Researcher: The binder covers a mostly helical surface of a transcriptional regulator, with loops along its edge.

Target sequence: MTSQDADRPEAAGTSRRSKITPEREQEFFDAVLDQLRSCGYDAVTMEGIAASTRCSKSTLYRQWKTKPQFVAAALRSNRRVRFTDIDTGSLAEDLRQVAAAAGEGAGKDTGLLQALGHAVMEDPELKCALREALVEPEIAALRAILARGVARGEVPAGHPALEYVPAQLFGMLRMRPVLEGEQADAAYLVRFVEAVVLPALGLP

Starting binder: MSSSEISELSKEIFQFFYNIFMEVVREVEELEKDGDDDEDKKEELEEKLKELEEAADIFEFFLWQFLMSD

How do they meet?

Modeller: Binder helices 1 and 2 lie against the target stretch from Thr110 to Met121, and helix 2 also reaches Val135 and Arg174. The binder ends at position 70, so higher numbers belong to the target. All structures and binding changes here are computed, with outcomes reflecting how a structure prediction model rates each interface.

Researcher: What does V25T+L67M do?

Modeller: It is predicted to impair binding severely. In helix 1, Thr25 only grazes Gln114, where valine packed. At the end of helix 2, Met67 keeps leucine's contacts with Leu130 and Arg131 but loses Lys127 and Val135. Branched leucine may fill that site better, though either mutation could be responsible.

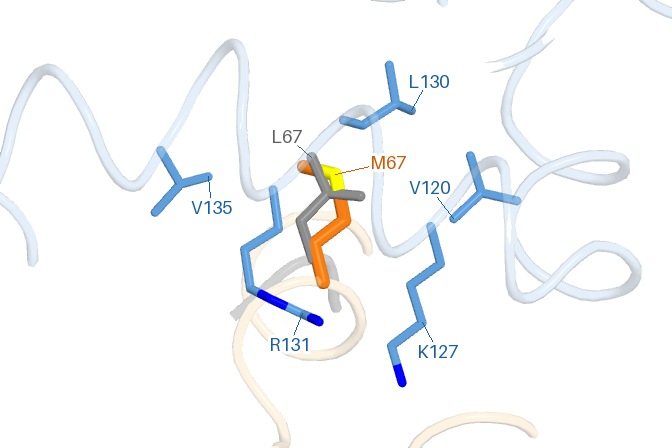
L67M near target Lys127, Leu130, Arg131 and Val135, with the old side chain gray, the new one orange and target residues blue. Throughout, dashed lines are the polar contacts of just the one model drawn; some don't hold up in repeat predictions, and the text doesn't count them.

Researcher: And F21Y+M22Y+E60D+F61Y?

Modeller: That scores far below the start, with no reliable binding arrangement. Phe21 and Met22 lay against Gln114, Glu60 hydrogen-bonded to the Ala106 backbone, and Phe61 touched Leu173 and Arg174. Added hydroxyls may suit these sites poorly, and aspartate may be too short.

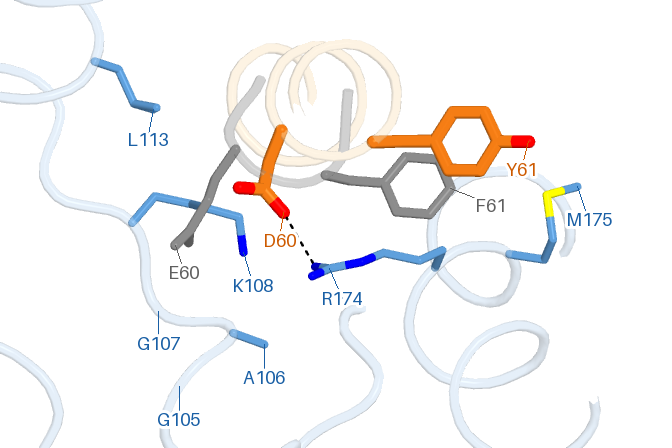
E60D and F61Y near target Ala106, Leu113 and Arg174.

Researcher: What about E60Y+F61V, in helix 2?

Modeller: Predicted binding is improved. Tyr60 gives up glutamate's hydrogen bond but lies against Gly105 as well as Ala106 and Leu113, plausibly covering more surface with its ring. The smaller Val61 still meets Leu173 and Arg174, while Ile58 gains contact with Pro177 and Phe62 with Arg174. Both mutations carry forward.

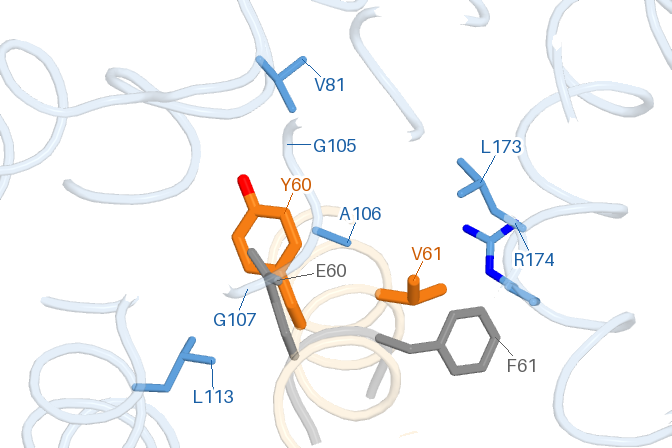
E60Y and F61V near target Gly105, Ala106, Leu113, Leu173 and Arg174.

Researcher: How does Y60Q+V61E+F62T+F66H fare?

Modeller: It scores far below the best design so far, and its placement is uncertain. Four helix 2 side chains become more polar, probably weakening the packing, including Phe66's against Val120 and Met121.

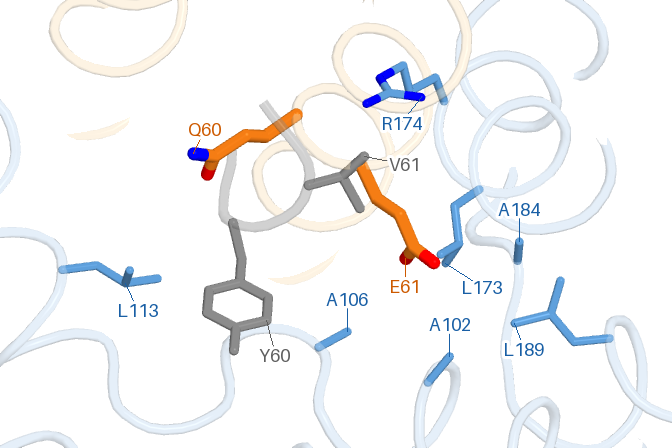
Y60Q and V61E, overlaid on the earlier pose, near target Ala106, Leu113, Leu173 and Arg174.

Researcher: And M22F+E54R+L67E+D70S?

Modeller: Predicted binding is sharply reduced, leaving no dependable pose. Met22 touched Gln114, while Glu54 and the terminal Asp70 were marginal. I suspect the charge replacing Leu67 beside nonpolar Leu130 and Val135, but this trial cannot isolate it.

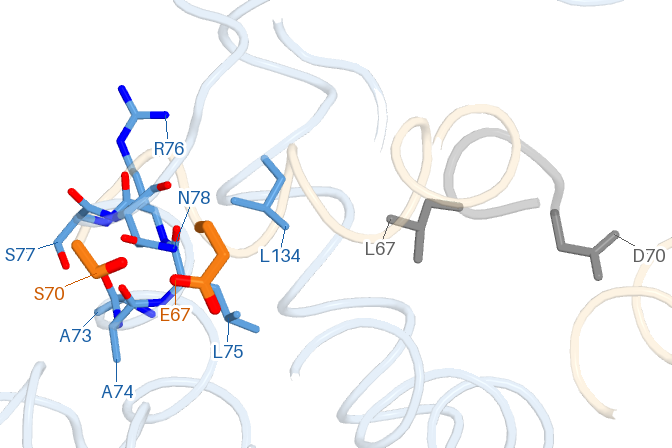
L67E and D70S, overlaid on the earlier pose, with target Arg76, Ser77 and Leu134.

Researcher: What happens with K11R+Q15K, in helix 1?

Modeller: Predicted binding is essentially unchanged. Position 11 still only brushes Met121, and Lys15 rests on it as glutamine did, so long polar side chains seem interchangeable here. Neither mutation is kept.

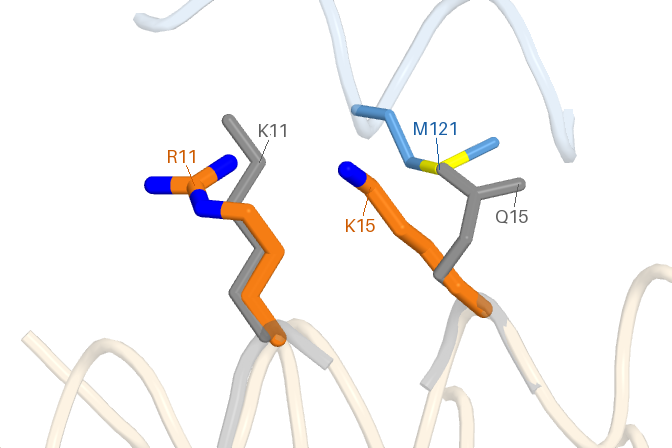
K11R and Q15K beside target Met121.

Researcher: And Y18S+F21M+F66W+L67Y?

Modeller: This is predicted to impair binding greatly, and no clear pose emerges. Helix 1 loses the rings that covered Gly117 and His118 (Tyr18) and Leu113 and Gln114 (Phe21). Meanwhile, larger residues at 66 and 67 may crowd the area around Lys127.

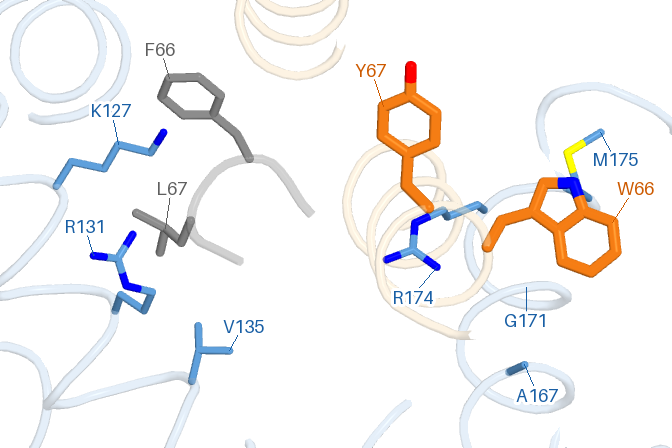
F66W and L67Y, overlaid on the earlier pose, with target Lys127, Arg131 and Val135.

Researcher: What comes of E23Q+F62E+W64M+F66Y?

Modeller: It scores above the best design so far. Glu62 replaces ring packing on Arg174 with a salt bridge, and Glu53 gains another with Lys108. Tyr66 keeps phenylalanine's contacts with Val120, Met121 and Lys127. Met64 only skims Arg79 and Val135, giving up tryptophan's packing, and position 23 in helix 1 has no steady contact either way. Charge pairing could explain the gain, though no mutation is isolated. All four carry forward.

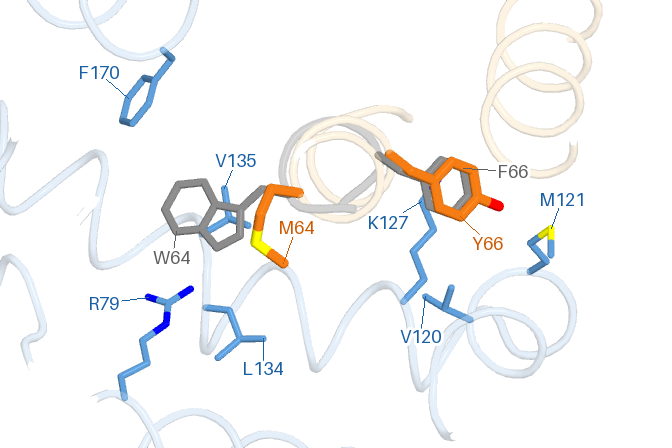
W64M and F66Y near target Arg79, Val120, Met121, Lys127 and Val135.

Researcher: What about L52F+F59L+E62M+L67G?

Modeller: Predicted binding is heavily reduced, without a trustworthy pose. Helix 2 loses its salt bridge to Arg174, the Phe59 ring on Leu113 and Gly117, and the whole Leu67 side chain, while position 52 grows beside Thr110. Any of these could matter.

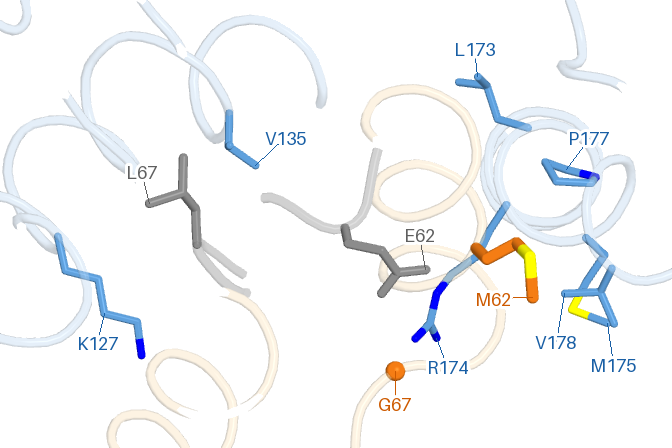
E62M and L67G, overlaid on the earlier pose, with target Lys127, Val135 and Arg174.

Researcher: And M22R+E53Q+Q65E+Y66D?

Modeller: This scores far below the best design so far and cannot be placed reliably. Met22 was marginal and Gln65 touched Arg174. The likelier costs are neutralizing Glu53, the partner of Lys108, and putting a small acid where Tyr66 covered Val120 and Met121.

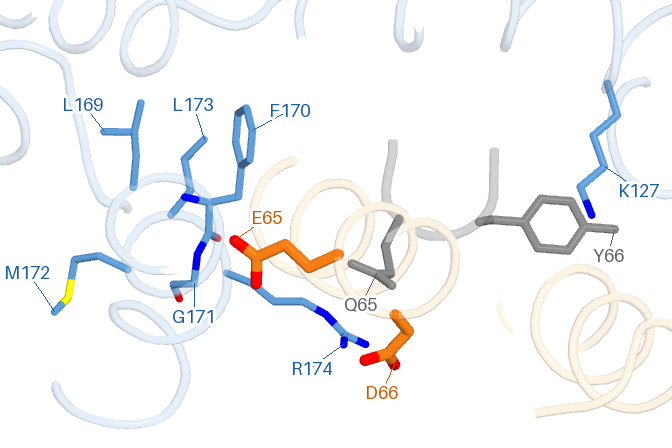
Q65E and Y66D, overlaid on the earlier pose, with target Lys127, Phe170 and Arg174.

Researcher: How about I58V+Y66M?

Modeller: The pair is predicted to impair binding. Val58 still meets Pro177, but Met66 makes only faint contact with the three residues tyrosine covered. In helix 1, Lys11 loses Met121 and Phe14 loses Val120. This suggests that a ring at 66 helps seat both helices.

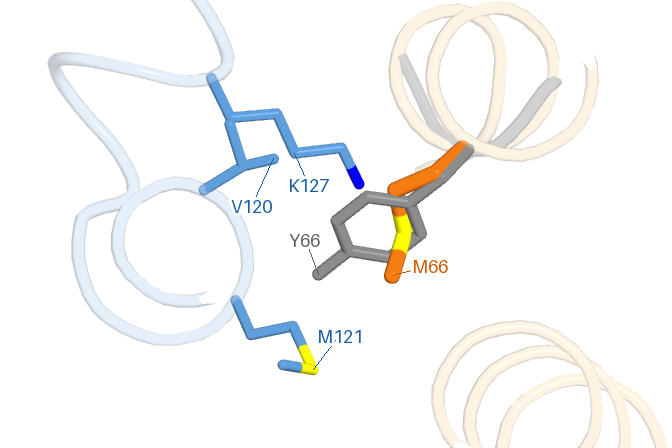
Y66M near target Val120, Met121 and Lys127.

Researcher: And Q15R+V61E+Y66F+L67S?

Modeller: Predicted binding is greatly reduced, and the pose is unresolved. Phe66 served in earlier designs, and position 15 tolerated a positive charge beside Met121. Suspicion therefore falls on Glu61 next to Leu173, and on Ser67, which is small and polar for the Leu130 and Val135 site.

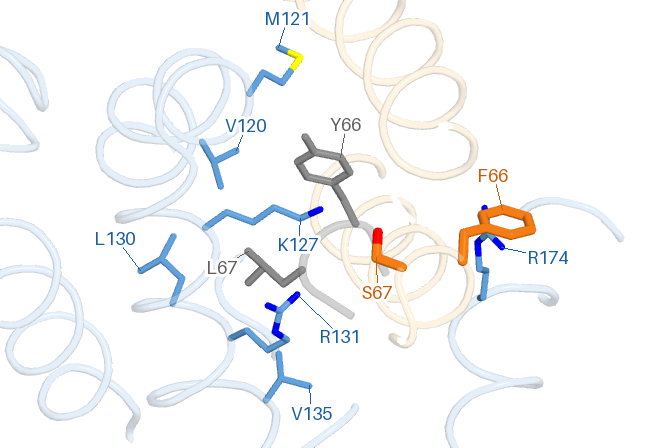
Y66F and L67S, overlaid on the earlier pose, with target Met121, Lys127, Leu130 and Val135.

Researcher: What does Y60A+M64N do?

Modeller: It scores far below the best design so far, with no convincing pose. Tyr60 had been hydrogen-bonding to Arg79 and covering Gly105, Ala106 and Leu113, which alanine is too small to match. Met64 made little contact, although asparagine there might destabilize helix 2.

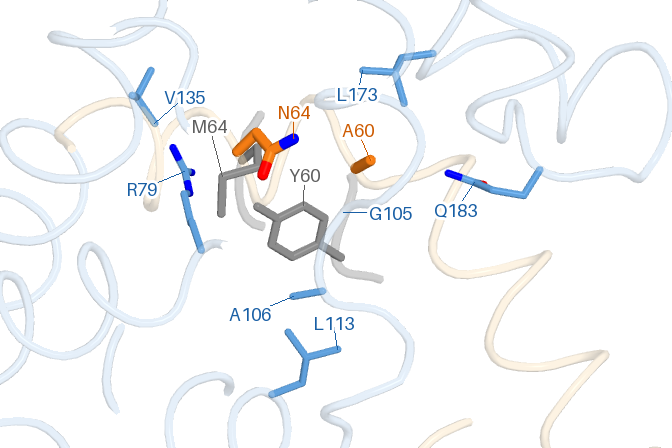
Y60A and M64N, overlaid on the earlier pose, with target Arg79, Ala106, Leu113 and Val135.

Researcher: And V25H+Q65W?

Modeller: Predicted binding is about the same. His25 sits on Gln114 as valine did, and Trp65 adds Phe170 to glutamine's contact with Arg174. Helix 1 gains some packing, but Tyr60 loses its bond to Arg79, perhaps offsetting that. Neither mutation is kept.

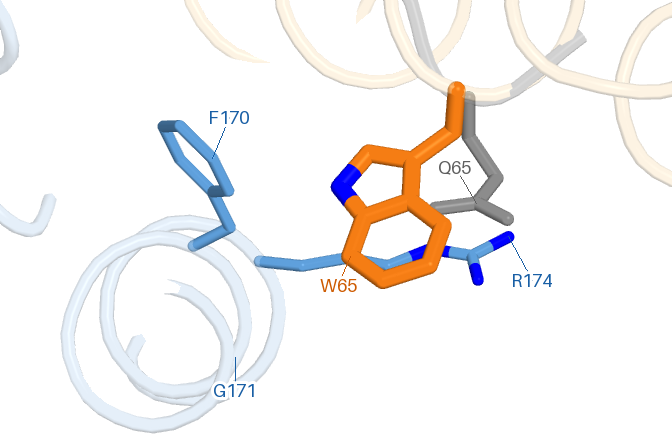
Q65W near target Phe170 and Arg174.

Researcher: What about E29Q+A56S?

Modeller: It scores roughly level with the best design so far. Position 29 in helix 1 stays at the fringe of Gln114. In helix 2, Ser56 touches Gly107 and hydrogen-bonds to Thr110, where alanine made scant contact, but the salt bridge between Glu53 and Lys108 disappears. These effects may cancel, and the pair is dropped.

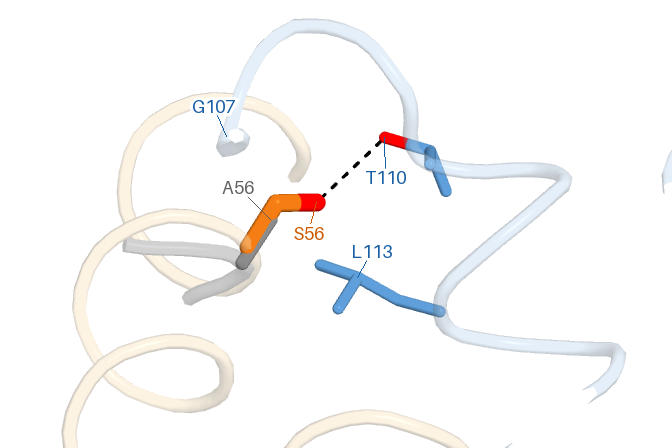
A56S near target Gly107, Thr110 and Leu113.

Researcher: And E29Y+F59S+M64Y+L67Y?

Modeller: That is predicted to impair binding badly, with no settled pose. Positions 29 and 64 were peripheral. Ser59 probably leaves Leu113 and Gly117 uncovered, and Tyr67 may be too bulky for leucine's site.

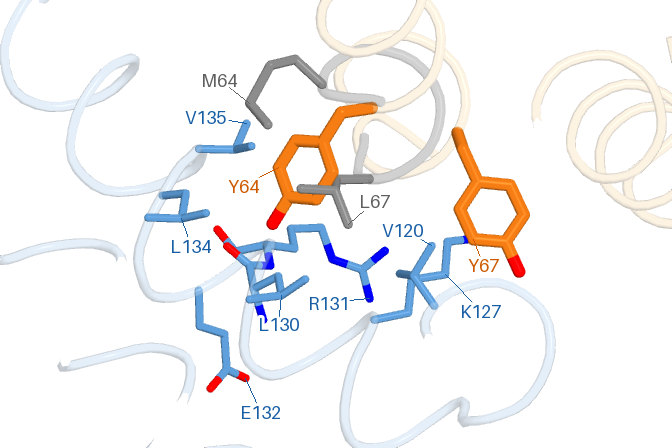
M64Y and L67Y, overlaid on the earlier pose, with target Leu130, Arg131 and Val135.

Researcher: Which design is best overall?

Modeller: The one carrying E23Q+E60Y+F61V+F62E+W64M+F66Y, which scores above the start and has a confidently predicted interface.

Final binder: MSSSEISELSKEIFQFFYNIFMQVVREVEELEKDGDDDEDKKEELEEKLKELEEAADIFYVELMQYLMSD

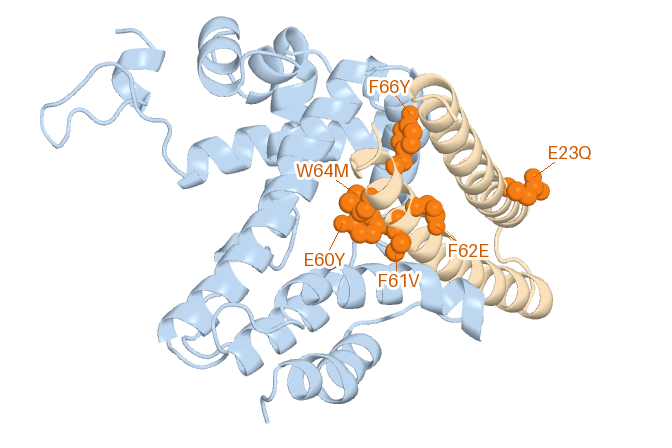
The final complex, with the target pale blue, the binder pale orange and side chains that differ from the start as orange spheres.

Researcher: So what does this target want from a binder?

Modeller: The predictions favor aromatic rings at binder positions 14, 18, 21 and 59 over the target helix from Leu113 to Met121, tyrosine at 60 by Ala106, and a tyrosine or phenylalanine at 66 by Val120. They favor leucine at 67 against Leu130 and Val135, a compact nonpolar residue at 61, and glutamates at 53 and 62 facing Lys108 and Arg174. Positions 11, 15, 29, 56 and 65 look more flexible.

They argue against shrinking those rings, putting a charge at 61 or replacing Leu67. Every variant lacking Leu67 scores far lower, though each has other mutations too, so these preferences remain inferences.